# Design review: a minibinder against a Chryseobacterium DMP19 domain protein

The target is a DNA mimic protein DMP19 C-terminal domain-containing protein from Chryseobacterium.

Target sequence, possibly one domain of the protein: MENIIDKTYSEAVKGLNEEILNNCDAWYEYVLSLPKTQQVVYTVALLNWQVENGGFHQYFFNSYGQFAYLTIKNLKLIGTPQRAELLDVATHLVNEEYLIEDTFRHLIFNRELSKIVDFDEILFNKLNDLDDKYYNMEDENILDFLEDYLNKQSKS

The site is built from several helices and their adjoining loops, and the 91-residue minibinder meets it with strands and loops.

Starting binder: MRFFIEIDDDPEALRRELEKFRDYLPESLHERFDEMLREILEEVDEYEDEDFTLKASVFDLESDDPPGIFVFVTRKGGGFKVNVKIFQPRR

Backbone model:
Amino acid sequence: MENIIDKTYSEAVKGLNEEILNNCDAWYEYVLSLPKTQQVVYTVALLNWQVENGGFHQYFFNSYGQFAYLTIKNLKLIGTPQRAELLDVATHLVNEEYLIEDTFRHLIFNRELSKIVDFDEILFNKLNDLDDKYYNMEDENILDFLEDYLNKQSKS
Amino acid sequence: MRFFIEIDDDPEALRRELEKFRDYLPESLHERFDEMLREILEEVDEYEDEDFTLKASVFDLESDDPPGIFVFVTRKGGGFKVNVKIFQPRR
């Protein structure tokens, strides 16, 4: 039986197709237009799957990293501020020049951040340290908090 | 996936340890992995006894979630320190 997170994620992606996914602005606008619970699941679950597989480096190596700032907000929304802080620190390390979000999103989408694409050693090591903090965080179980959030929203 | 390995100052031991990661990659990347490994070992030999850090990678960038491997090999103080990051295909 499909759990509430998987069900909500499946609903979130129903409107995605290759035309949208191949257009950075269209993809971002699609995600912004989602009902909030679907947007939260989409952004938070993608972060978690990427970090659990290849760390923050994988998240920013892939186009999903364009959603970093939105995901920080959504992590705070579900009551995981420590998770949000880790992503905020990682995002600052990657966006060290403080480019505006729209510019940053396009650079991630197009794989134009050389420090990420070419595995800059300093950034690689710093992101690995953040991965360890993410993996060893015993509170703020991201899937439990996400499920609790979804259950509360379905009651109202 | 991430690995950190410390290896004696022996290029043959380095080759054996790195070769183990071949099985973490899809078959479509194996020829490119074998070439990457050969190039790493040629560079290690070229440095002789000098300290160094070198990096290499193989990724299937045609995919949205590209599988691949990234490797740092550092020789410092009489041995190799190897950092490996592997992006596996989903599922």

Each round makes one replacement in the parent, the best design so far. All structures and binding effects are computed estimates that await experimental confirmation.

## The loop between strands 2 and 3

Round 1 makes D64R in the binder's loop, where the aspartate only grazes target N62 and R111. With D64R in place, the binder is predicted to outperform the parent, and the replacement is kept. The arginine forms a salt bridge with target E18, lies against L21 and W27, and hydrogen-bonds to N22, while its backbone bonds to R111. Its length and positive charge probably let it use a patch the aspartate cannot reach.

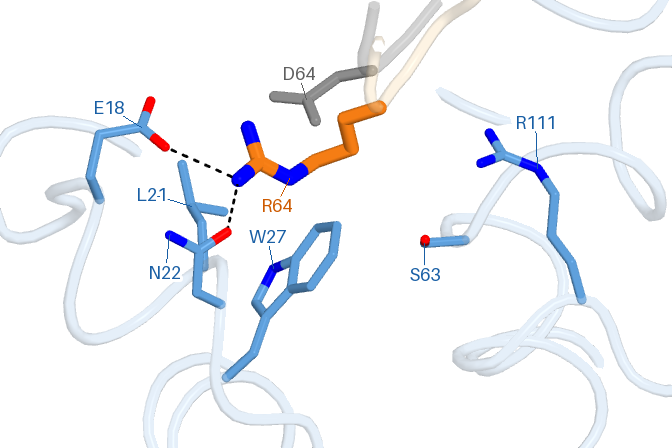
D64R beside target E18, L21, N22, W27 and R111, with the old side chain gray, the new one orange and target residues blue. Each close-up shows one of several predicted models, with close polar atoms joined by dashes; the text goes by what most predictions agree on, which may be fewer bonds.

Round 2 tries D65L, replacing an aspartate that hydrogen-bonds to target N62 and rests on Y64. In this variant, the modelled association is far weaker than in the parent, so D65 stays. Leucine keeps the contact with target Y64 but lacks the hydrogen bond, and binder R64 trades target N22 and W27 for F109. Either disturbance could contribute.

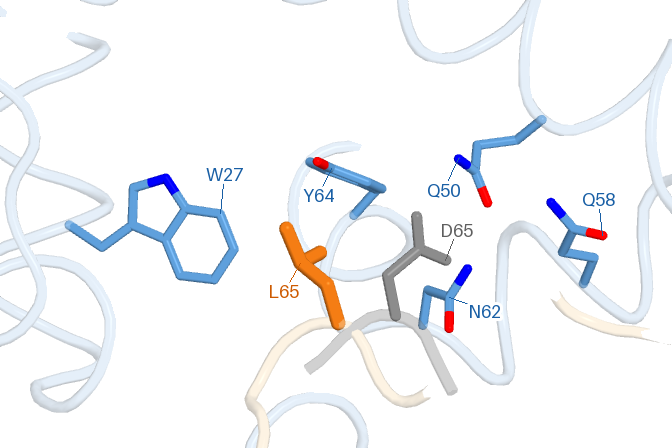
D65L with target W27, Q50, Q58, N62 and Y64.

## The strands facing target F61 and F119

Round 3 makes F59H on strand 2, where the phenylalanine sits against target F61 and F119. As a result, much predicted affinity is lost, and F59 stays. Histidine touches the same residues, so the contacts alone do not explain the drop. A smaller, more polar ring may suit this hydrophobic surface poorly.

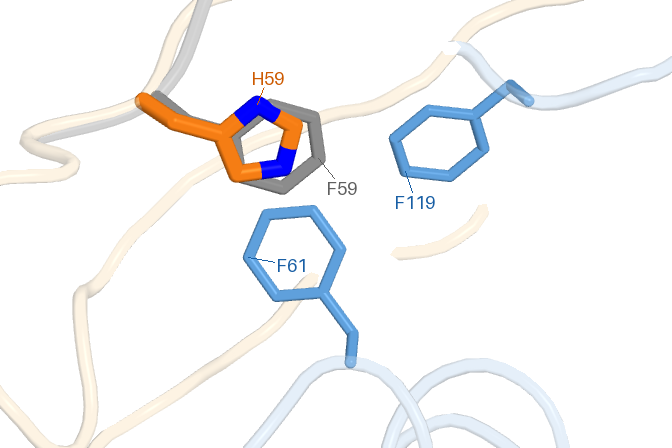
F59H with target F61 and F119.

Round 4 tests F87Y on strand 4, whose ring nestles among target G54, Q58, F61 and F119. Taken on its own, F87Y appears to disfavor binding in the model and is set aside. Tyrosine gains a hydrogen bond to target H57 but loses G54, suggesting that making room for the hydroxyl costs more than the bond returns.

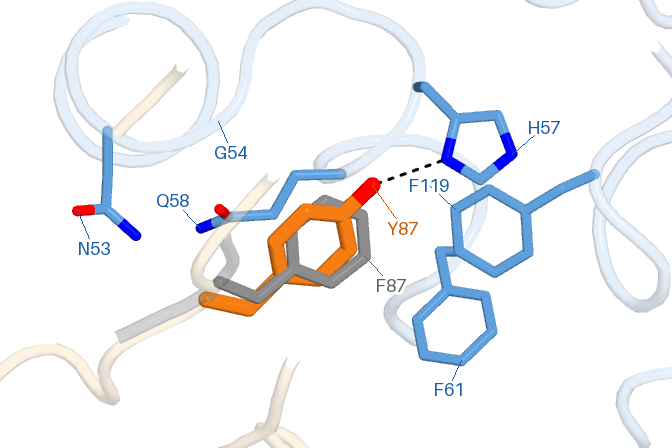
F87Y among target G54, H57, Q58, F61 and F119.

Round 5 introduces S57K on strand 2, where serine has no lasting target contact. With S57K in place, the binder is expected to outperform the parent, and the lysine is carried forward. It forms a salt bridge with target D118, bonds to the V117 backbone and lies along F119. The likely advantage is that its charged tip and hydrocarbon stem both find partners.

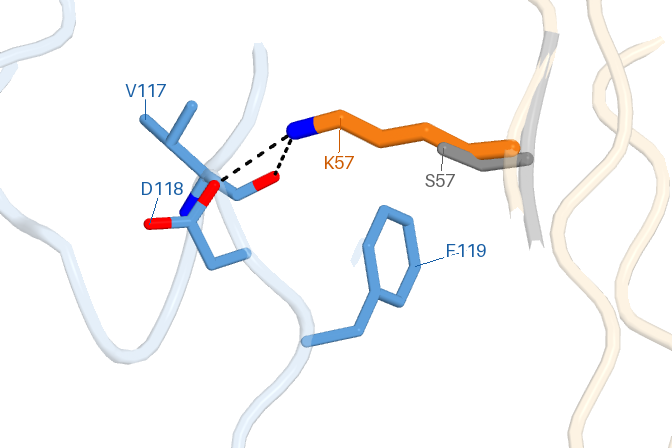
S57K with target V117, D118 and F119.

## Around target Q58 and N62

Round 6 applies D65L to the parent carrying K57, in which the aspartate hydrogen-bonds to target Q50 and N62 and touches Y64. In this variant, computed binding is far weaker, and the parent stands. Leucine rests against target N62 and Y64 without either bond, while binder R64 loses target E18, N22 and W27. Part of the cost may again come through that neighbor.

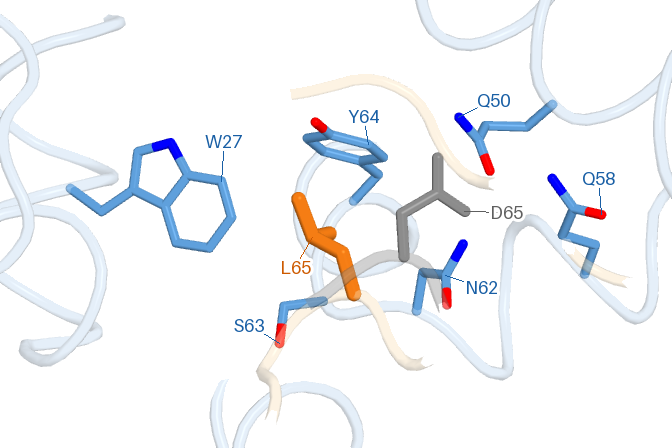
D65L near target W27, Q50, Q58, N62 and Y64.

Round 7 makes F87Q, replacing the ring that contacts target G54, Q58, F61 and F119. As a result, predicted affinity falls sharply, so F87 stays. Glutamine retains only target Q58, and binder K85 loses its polar links to target N128 and D131. Together with F87Y, this suggests a position suited to a wholly nonpolar ring.

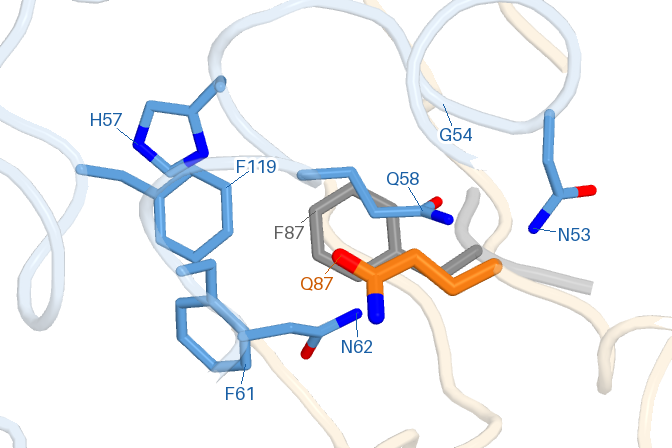
F87Q among target G54, Q58, F61 and F119.

Round 8 tests P66D at a loop proline that leans on target F61 and R111. Taken on its own, P66D appears to strongly disfavor modelled binding and is dropped. Aspartate finds no stable partner, despite the nearby target arginine. Losing the proline's nonpolar surface and backbone restraint is a plausible cause.

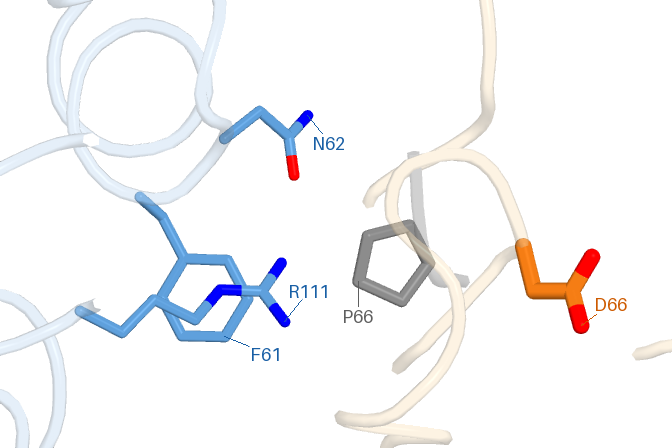
P66D with target F61, N62 and R111.

## The target surface from D118 to F124

Round 9 makes K55H on strand 2, where lysine hydrogen-bonds to the backbone of target D118. With K55H in place, the binder is predicted to underperform the parent by a wide margin, so K55 stays. Histidine holds no persistent contact, probably because it is too short to reach that backbone.

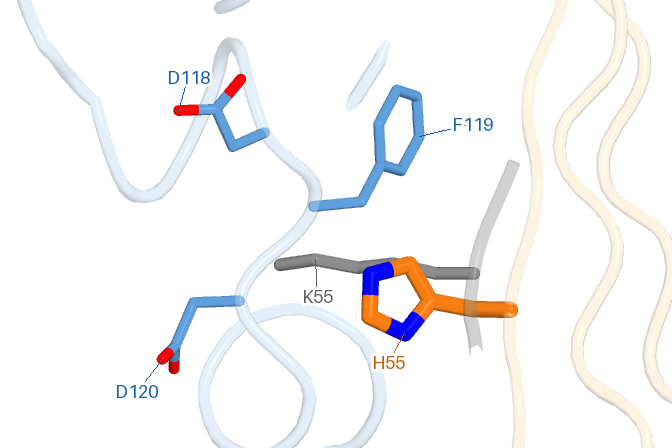
K55H with target D118, F119 and D120.

Round 10 tries F70V on strand 3, where the ring touches target F119 and F124. In the F70V variant, the computed association is stronger, and it becomes the parent. Valine keeps both contacts, while binder K55 gains a bond to the target F119 backbone and binder F87 reaches target H57. The smaller side chain, which also suits a strand, may let the sheet settle more closely.

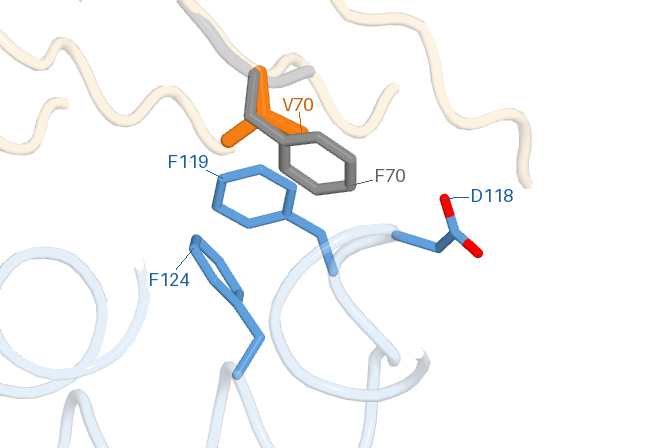
F70V with target D118, F119 and F124.

## The binder loop and chain ends

Round 11 makes P66S, replacing the proline that lies against target F61 and R111. As a result, a large share of predicted affinity is lost, and P66 stays. Serine makes no sustained contact, and binder R64 shifts from target E18 and L21 toward F109. Since a neutral replacement also fares poorly, the missing proline seems a better explanation for round 8 than charge alone.

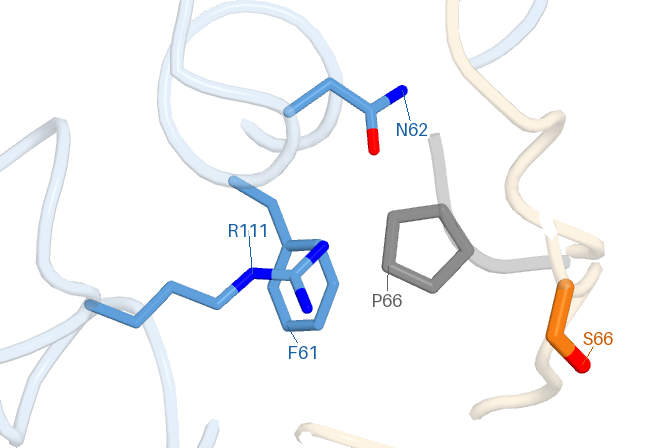
P66S with target F61, N62 and R111.

Round 12 applies D65L to the parent carrying V70, where the aspartate hydrogen-bonds to target N62. Taken on its own in this parent, D65L appears to favor binding in the model and is kept. Leucine rests on target N62 and Y64, binder P89 meets target Q58, and binder R91 gains a salt bridge with target D6 and contact with W49. This time binder R64 keeps its partners. The parents in rounds 6 and 12 differ only by F70V, which may allow a fit that accommodates the leucine.

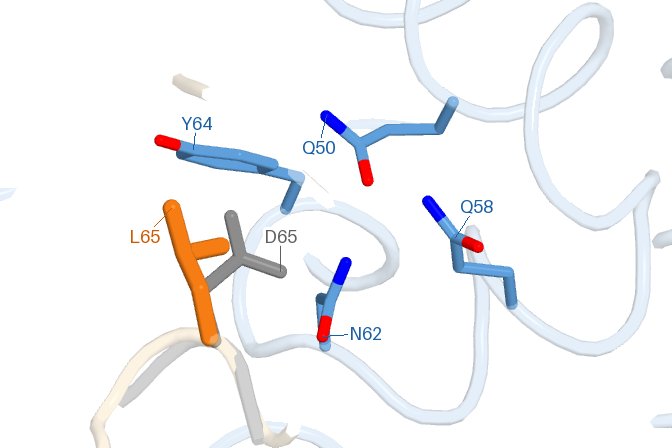
D65L with target Q50, Q58, N62 and Y64.

Round 13 tests M1N on strand 1, where the methionine's backbone hydrogen-bonds to that of target N53. With M1N in place, the binder is expected to fall far short of the parent, so M1 stays. Asparagine only brushes target N53, binder P89 loses target Q58, and binder R91 loses a backbone bond to target Q50. The side chain's role is unclear, though it may help position the strand.

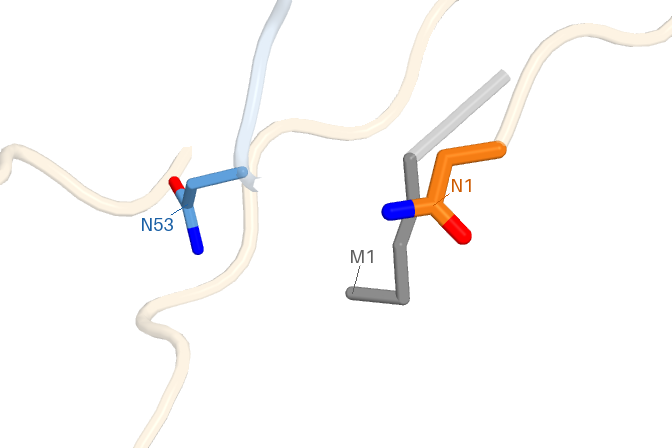
M1N with target N53.

Round 14 makes R64P, replacing the arginine that engages target E18, L21, N22, W27 and R111. In this variant, predicted binding is far weaker than in the parent, and R64 stays. Proline preserves only the backbone bond to target R111, and binder L61 loses its own bond to that residue. This supports the view that the arginine's side chain supplies much of its value.

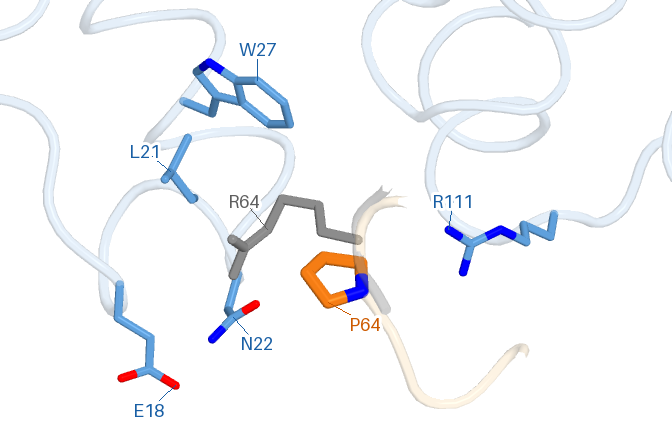
R64P with target E18, L21, N22, W27 and R111.

## Strand 3 opposite target E121

Round 15 makes F72E, where the ring lies against target E121 and F124. As a result, much computed affinity is lost, and F72 stays. The variant cannot be placed reliably on the target, so its contacts are unknown. Removing a ring and adding negative charge beside target E121 is a plausible cause.

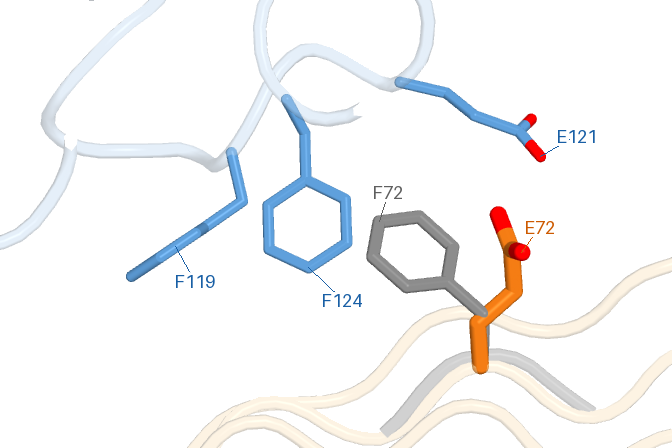
F72E laid onto the parent's pose, with target F119, E121 and F124.

## What the interface wants

The best design comes from round 12 and carries S57K, D64R, D65L and F70V. It is predicted to bind far better than the start, with a confidently modelled interface.

Its sequence: MRFFIEIDDDPEALRRELEKFRDYLPESLHERFDEMLREILEEVDEYEDEDFTLKAKVFDLESRLPPGIVVFVTRKGGGFKVNVKIFQPRR

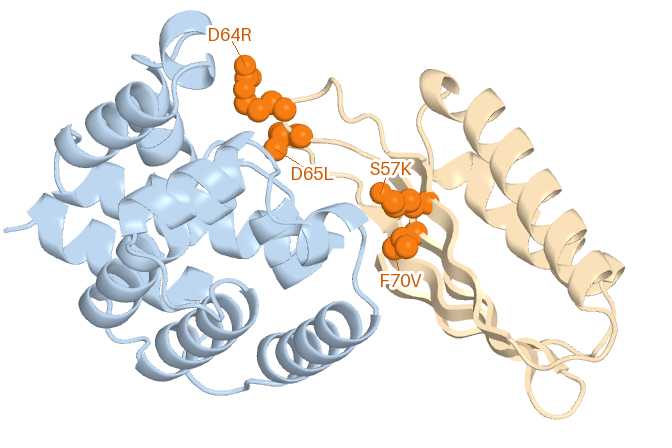
The whole final complex, with the target pale blue, the binder pale orange and side chains that differ from the start as orange spheres.

The predictions favor a nonpolar center, with binder F59 and F87 on target F61 and F119, binder F72 on target F124, and a compact valine at binder position 70. Around it they favor long, positive side chains: binder K55 and K57 at target D118 and F119, and binder R64 at target E18 and its neighbors. They also favor keeping binder P66 and M1. Leucine at binder position 65 is favored only in the parent with V70, so the two are best carried together.

The predictions argue against polar replacements for the binder's rings at 59, 72 and 87, shorter side chains at 55 and 64, and loss of the proline at 66.